Target, a short-chain flavodoxin from Methanosarcinaceae: MTKNIIVYGSTTGNTQILAEEIEDTLKRSNGDFELMKLTDLQPSDLTAYDLILWGCSTWGKRELQDDFISFKDGMKDIDLSGKKVACFGFEDSDYSLFCEAVNMLEEWLKHCGPQVIIEGVKIDGDVDAQLVKAEEWSENVVQAAS

Starting design, a 67-residue minibinder: NNKMTEAEYAKLFKQAGQNLTERLAKIARDAAAGMSEEEFEAKTTEAFEHYKGFIKLLLELQKHDNQ

Computed backbone of the complex, before any changes:
């Protein structure tokens, strides 16, 4: 039995909605996923999981940037070899065509040891209008992790 | 070790600039289709603030990786 986690960096709002929709879809696939804020984890906690879904939020909040930098510093002695990851992201801006945070997170995770199993999903603006995209991505995550 | 390379940072800086260009191009197309001066100023300001915020993050991460 695999242990699975969805971790996200957000104070409130649309990234949490996206993470909850992903969790709901994955539960329908008989998956057992824990959902946690990044600030509620220590880097070493990730070693207990086989599949890590990592959500990043917009860069409009300095505290979110500082939380990520602190977490990344704590990850320098952590090895995630043999683990699987996939990233998701939300941008608040109506004109955000890409979630740069997802790209940066994926590049960084290559150095932490896990396999990035599919391309990350990027949602911008109206998260409710794009829930189908998140659902389809979540189904693909389950298939790629099998 | 979890440090990104100089080449990876360069790629991310380049991508950030390309994304800004694409955002501005979209704003320009929407402006040509009809946009108030106030809306145009707000959307272009938002695009530049987003870019600046991300560049500052990359610079801070690069600084931490070089310690």
């Amino acid at each position: 039995m695999t242990k699975n986690i969805i971790v996200y960096g957000s104070t409130t709002g649309n990234t949490q909605i996206l993470a909850e929709e992903i969790e709901d879809t994955l539960k329908r696939s008989n998956g057992d996923f824990e959902l946690m804020k990044l600030t509620d984890l220590q880097p070493s906690d990730l070693t207990a999981y086989d599949l890590i879904l990592w959500g990043c939020s917009t860069w409009g909040k300095r505290e979110l940037q500082d939380d990520f930098i602190s977490f990344k510093d704590g990850m320098k002695d952590i090895d995630l070899s043999g683990k699987k990851v996939a990233c998701f992201g939300f941008e608040d801006s109506d004109y955000s065509l890409f979630c740069e945070a997802v790209n940066m997170l994926e590049e960084w995770l290559k150095h932490c040891g896990p396999q990035v199993i599919i391309e990350g999903v990027k949602i911008d603006g109206d998260v409710d209008a794009q829930l189908v995209k998140a659902e389809e991505w979540s189904e693909n995550v389950v298939q790629a992790a099998s | 070790n979890n440090k990104m390379t100089e080449a990876e940072y360069a790629k991310l800086f380049k991508q950030a600039g390309q994304n800004l260009t694409e955002r501005l191009a979209k704003i320009a197309r929407d402006a040509a289709a009809g946009m108030s001066e106030e809306e145009f100023e707000a959307k272009t300001t938002e695009a530049f603030e987003h870019y600046k915020g991300f560049i500052k993050l990359l610079l801070e991460l690069q600084k931490h990786d070089n310690q």

The binder presents two helices and its N-terminal loop to a site that includes target helix residues around Ile69 and Met104 and loop residues around Trp59 and Tyr95. All structures and binding outcomes here are computational estimates, and none has been measured. Each step makes replacements in the template, the best binder so far.

## Step 1: Position 26

What does Lys26 to Ile do in the binder's first helix?

Prediction: The variant scores about level with the template, which stays. Lysine packs against target Tyr95 and Leu97, while isoleucine reaches only Tyr95. The charge therefore seems dispensable.

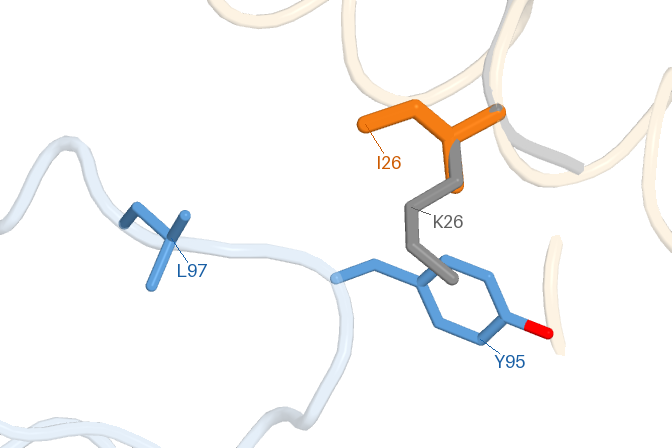
Lys26 to Ile beside target Tyr95 and Leu97, with the old side chain gray, the new one orange and target residues blue. Here and below, any dashes link polar atoms that lie close in one sampled model; the text goes by what most predictions agree on, which may be fewer bonds.

## Step 2: Position 57

How does Leu57 to Gln, in the second helix, fare?

Prediction: It is a far poorer predicted binder. Leucine rests against target Trp59, Gln65 and Ile69, and the variant has no reliable modelled placement. A polar amide probably suits this largely hydrophobic patch badly.

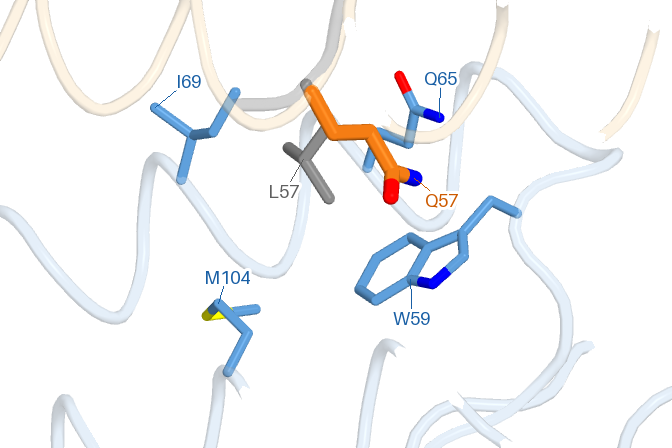
Leu57 to Gln, overlaid on the template's pose, with target Trp59, Gln65, Ile69 and Met104.

## Step 3: Position 8

What follows from Glu8 to Asp in the first helix?

Prediction: The variant is predicted to bind more tightly and becomes the template. Both acids hydrogen-bond to target His111 and sit near the like-charged Glu107, though the shorter aspartate gives up packing on His111. The gain may be indirect: binder Asn2 trades a hydrogen bond to the target backbone at Lys72 for bonds at Met75 and Ile78.

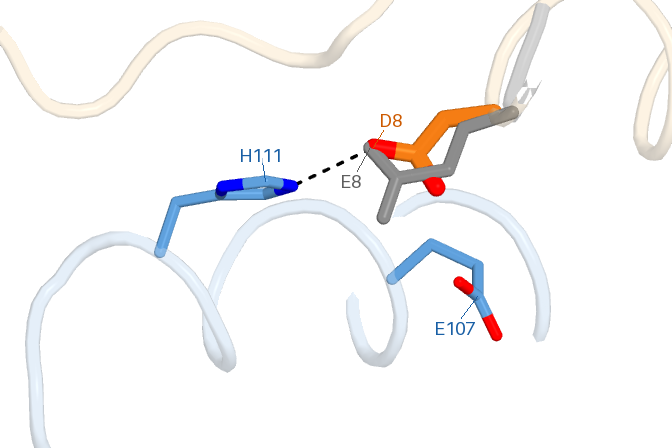
Glu8 to Asp with target Glu107 and His111.

## Step 4: Positions 46 and 60

What happens when Glu46 to Tyr joins Glu60 to Asp in the second helix?

Prediction: The pair is inferior by the score. Glu46 only grazes target Ser93, whereas tyrosine packs on it and hydrogen-bonds to target Glu91. Shortening Glu60 removes most of its contact with target Ile69. Neither replacement can be blamed alone.

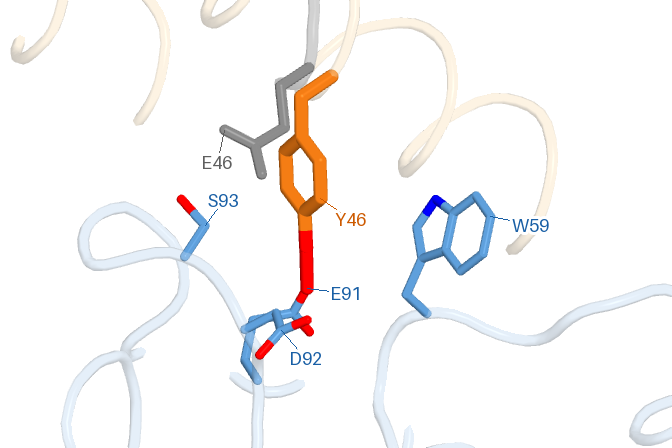
Glu46 to Tyr with target Trp59, Glu91, Asp92 and Ser93.

## Step 5: Position 49

How does the second helix respond to Glu49 to Phe?

Prediction: The design is predicted to bind much more weakly. Glutamate has no lasting target contact. The ring meets target Gly60, while binder Leu61 loses its packing on target Ile69, so the added bulk may unsettle the helix.

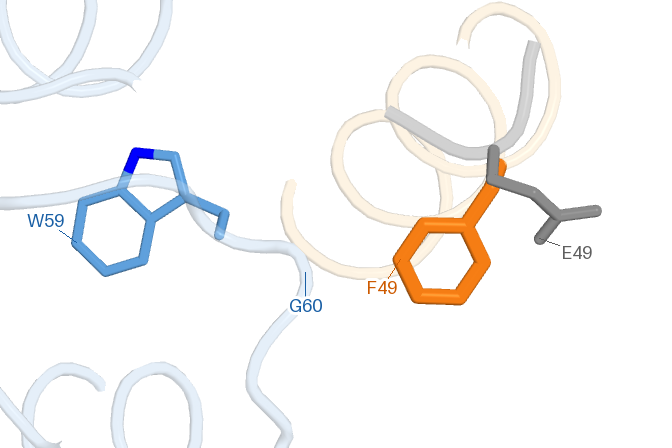
Glu49 to Phe with target Trp59 and Gly60.

## Step 6: Position 61

What is the effect of Leu61 to Ile, later in that helix?

Prediction: Isoleucine makes a poorer predicted binder. Both isomers pack against target Phe68, Ile69, Lys72 and Met104, but binder Asn2 loses its bond to the target's Ile78 backbone and binder Met4 leaves target Met104. Branching nearer the backbone may subtly alter the fit.

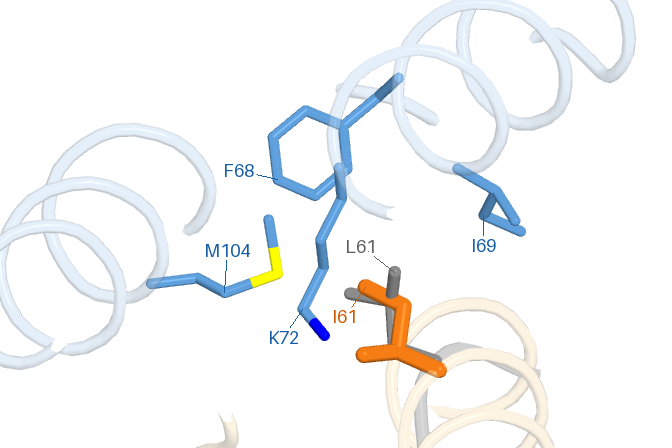
Leu61 to Ile with target Phe68, Ile69, Lys72 and Met104.

## Step 7: Positions 16 and 27

What comes of Ala16 to Ser with Ile27 to Leu in the first helix?

Prediction: The score is essentially unchanged, and the template stays. Serine hydrogen-bonds to target Glu100, which alanine hardly reaches, and leucine keeps isoleucine's packing on target Tyr95. An added hydrogen bond need not bring a net gain.

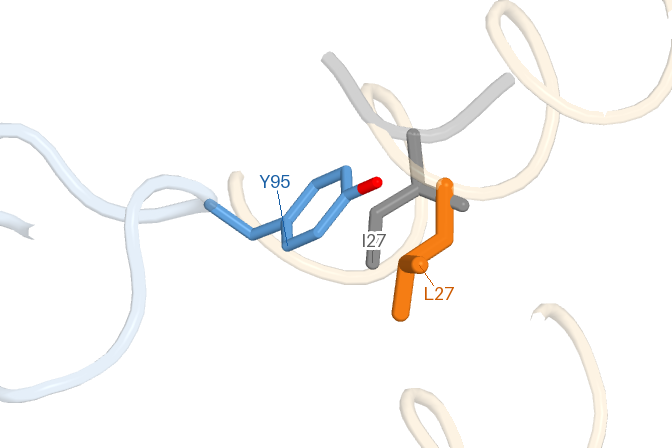
Ile27 to Leu with target Tyr95.

## Step 8: Positions 17 and 64

How do Gly17 to Asp and His64 to Gln, one in each helix, fare together?

Prediction: They give a better predicted binder, and both enter the template. Position 17 makes no consistent target contact either way. Histidine packs on target Ile69 and hydrogen-bonds to Asp73; glutamine bonds to the Ile69 backbone and packs on Asp73. That rearrangement could help, as could replacing a flexible glycine in a helix, but the effects cannot be separated.

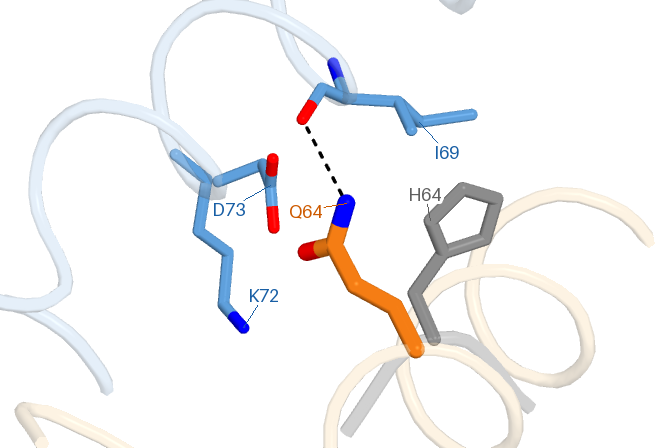
His64 to Gln with target Ile69, Lys72 and Asp73.

## Step 9: Position 50

What does His50 to Gln do in the second helix?

Prediction: It is superior by the score and is carried forward. Histidine packs on target Thr58 and hydrogen-bonds to Glu100, whereas glutamine merely brushes target Glu91 and Asp92. Binder Asn19 gains a hydrogen bond to the target's Leu97 backbone, but binder Arg23 loses a salt bridge to Glu91. The contacts offer no clear explanation.

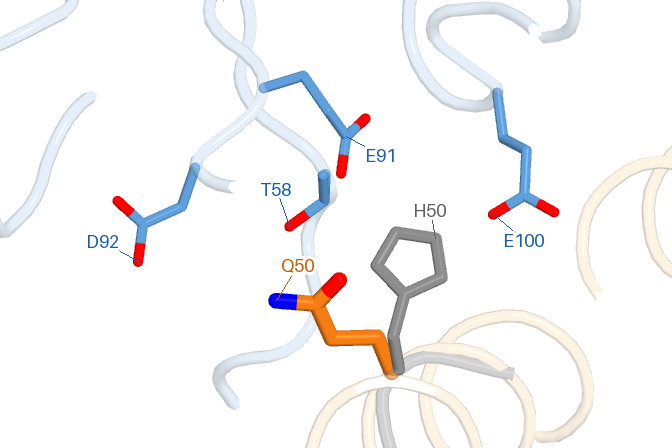
His50 to Gln with target Thr58, Glu91, Asp92 and Glu100.

## Step 10: Positions 23 and 54

What results from Arg23 to Trp in the first helix plus Phe54 to Asn in the second?

Prediction: This variant is predicted to bind more weakly. Tryptophan keeps arginine's packing on target Tyr95 but only packs on Ser93 and Ser96, where arginine makes hydrogen bonds. Phenylalanine lies against target Glu100 and Met104; asparagine bonds to Glu100 but loses Met104. Either loss could matter.

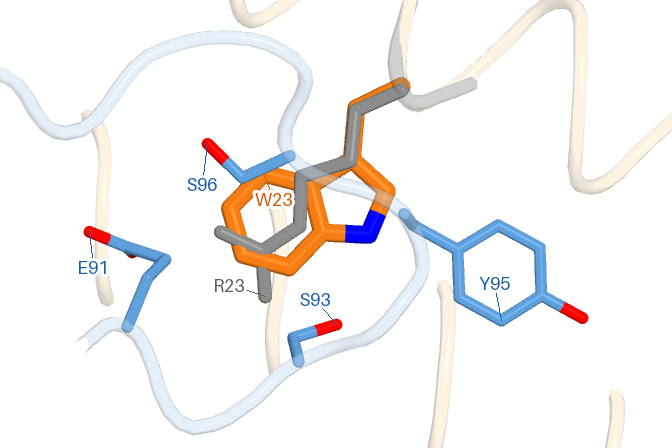
Arg23 to Trp with target Glu91, Ser93, Tyr95 and Ser96.

## Step 11: Position 54

How does Phe54 to Lys fare on its own?

Prediction: It is far inferior by the score. The ring packs on target Glu100 and Met104, and with lysine the complex cannot be modelled confidently. Although lysine might pair with Glu100, nonpolar cover for Met104 appears more valuable.

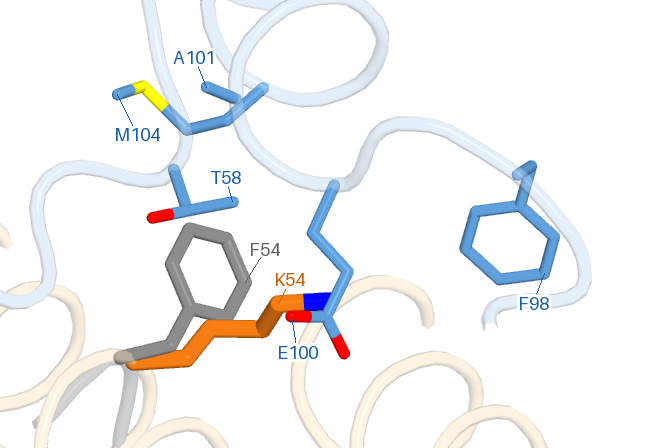
Phe54 to Lys, overlaid on the template's pose, with target Thr58, Phe98, Glu100, Ala101 and Met104.

## Step 12: Position 64

What follows from Gln64 to Arg near the end of the second helix?

Prediction: Arginine makes a much poorer predicted binder. It forms a salt bridge with target Asp73 and packs on Ile69, but lacks glutamine's bond to the Ile69 backbone. Binder Arg23 and Asp30 also lose hydrogen bonds to target Ser96 and Tyr95, suggesting that the longer side chain shifts the binder.

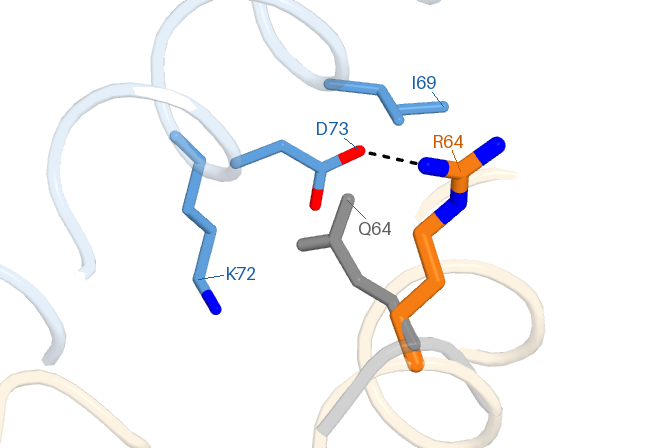
Gln64 to Arg with target Ile69, Lys72 and Asp73.

## Step 13: Position 2

What does Asn2 to Thr do in the N-terminal loop?

Prediction: The variant is predicted to bind far more weakly. Threonine keeps the packing on target Lys76 and Cys112 and the main-chain bond to Trp108. It loses asparagine's hydrogen bonds to the target backbone at Met75 and Ile78, which probably anchor the loop.

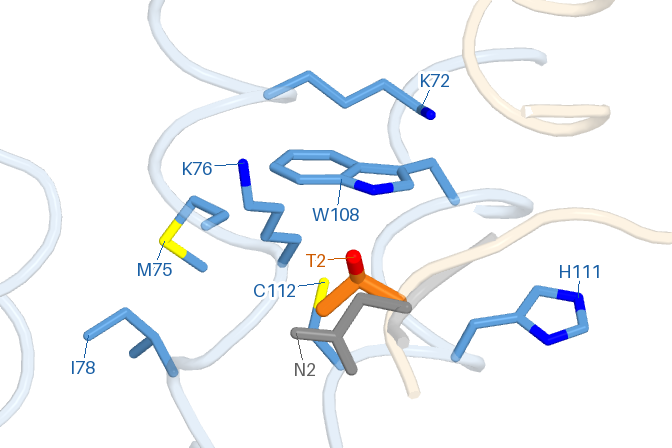
Asn2 to Thr with target Lys72, Met75, Lys76, Ile78, Trp108, His111 and Cys112.

## Step 14: Position 12

How does the first helix respond to Leu12 to Phe?

Prediction: The result is inferior by the score. Leucine packs on target Met104; the ring also reaches Glu107, while binder Met4 loses that contact. Despite new hydrogen bonds from binder Asn19 to target Ser96, the larger shape seems to fit less well.

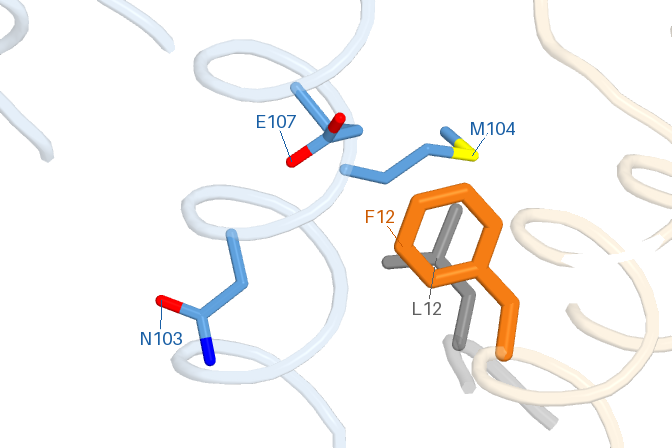
Leu12 to Phe with target Asn103, Met104 and Glu107.

## Step 15: Position 60

What is the effect of Glu60 to His in the second helix?

Prediction: The design is a far poorer predicted binder. Both side chains pack on target Ile69, so the local contact does not explain the drop. Farther away, binder Gln15 and Asn19 lose contacts with target Phe98 and Leu97, respectively.

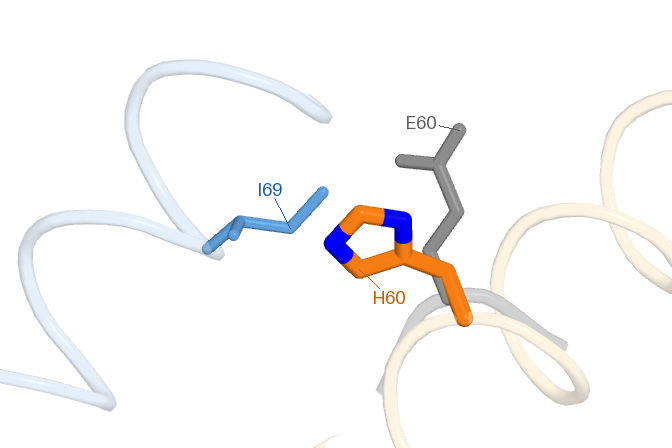
Glu60 to His with target Ile69.

## Step 16: Positions 54 and 57

What happens when Phe54 to Arg accompanies Leu57 to Lys?

Prediction: The pair is predicted to bind much more weakly. The original side chains cover target Glu100, Met104, Trp59, Gln65 and Ile69, and the variant finds no dependable pose. As in Steps 2 and 11, polar groups seem unwelcome here.

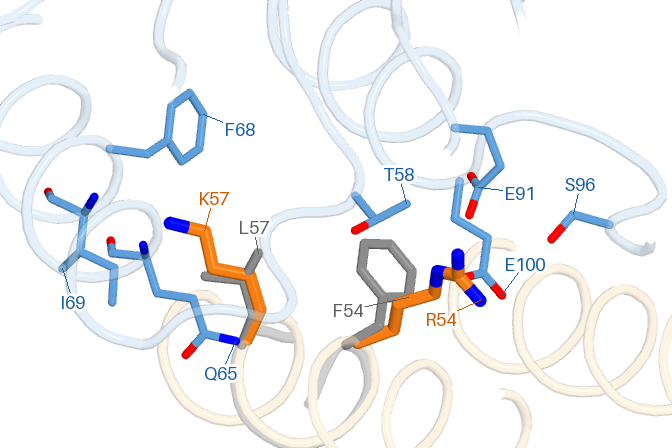
Phe54 to Arg and Leu57 to Lys, overlaid on the template's pose, with target residues including Gln65, Phe68, Ile69 and Glu100.

## Step 17: Position 12

What comes of Leu12 to Ile?

Prediction: It is a poorer predicted binder. Isoleucine still packs on target Met104, but binder Gln15 and Asn19 lose their packing on target Phe98. Together with Step 14, this suggests that leucine's shape matters beyond its hydrophobicity.

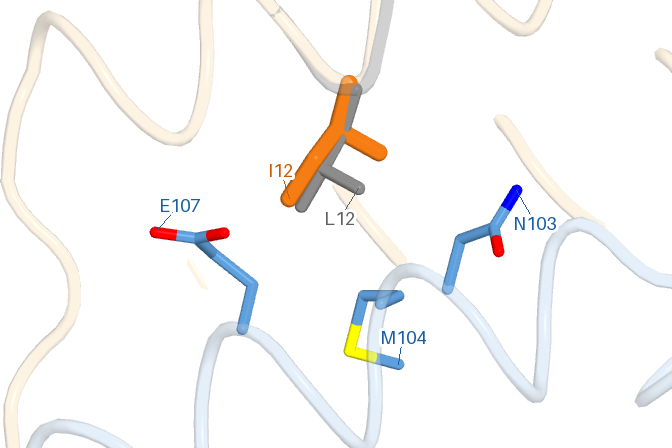
Leu12 to Ile with target Asn103, Met104 and Glu107.

## The overall result

The best design comes from Step 9 and carries Glu8 to Asp, Gly17 to Asp, His50 to Gln and His64 to Gln. It is a far better predicted binder than the start, with a confidently modelled interface.

Final design: NNKMTEADYAKLFKQADQNLTERLAKIARDAAAGMSEEEFEAKTTEAFEQYKGFIKLLLELQKQDNQ

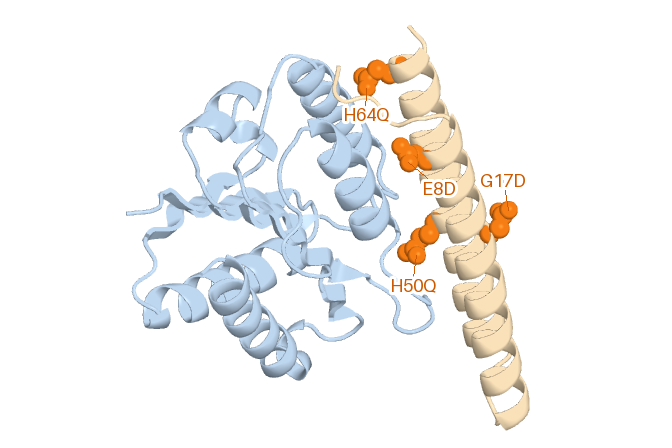
The final complex, with the target pale blue, the binder pale orange and side chains that differ from the start as orange spheres.

The predictions favor a hydrophobic center, with binder Phe54, Leu57 and Leu61 covering target Trp59, Phe68, Ile69 and Met104, and binder Leu12 also meeting Met104. Around it, they favor Asn2 bonding to the target backbone, Asp8 beside target His111, Glu60 against target Ile69, and glutamine at binder positions 50 and 64, the latter introduced alongside Asp17. Binder Asn19, Arg23 and Asp30 hydrogen-bond to the target loop around Tyr95, where binder positions 26 and 27 tolerate the aliphatic replacements tried.

They disfavor polar or charged side chains at binder positions 54 and 57, isoleucine at 12 or 61, phenylalanine at 12 or 49, threonine at 2, histidine at 60 and arginine at 64. On this surface, preserving side-chain fit appears to count for more than adding a contact or a salt bridge.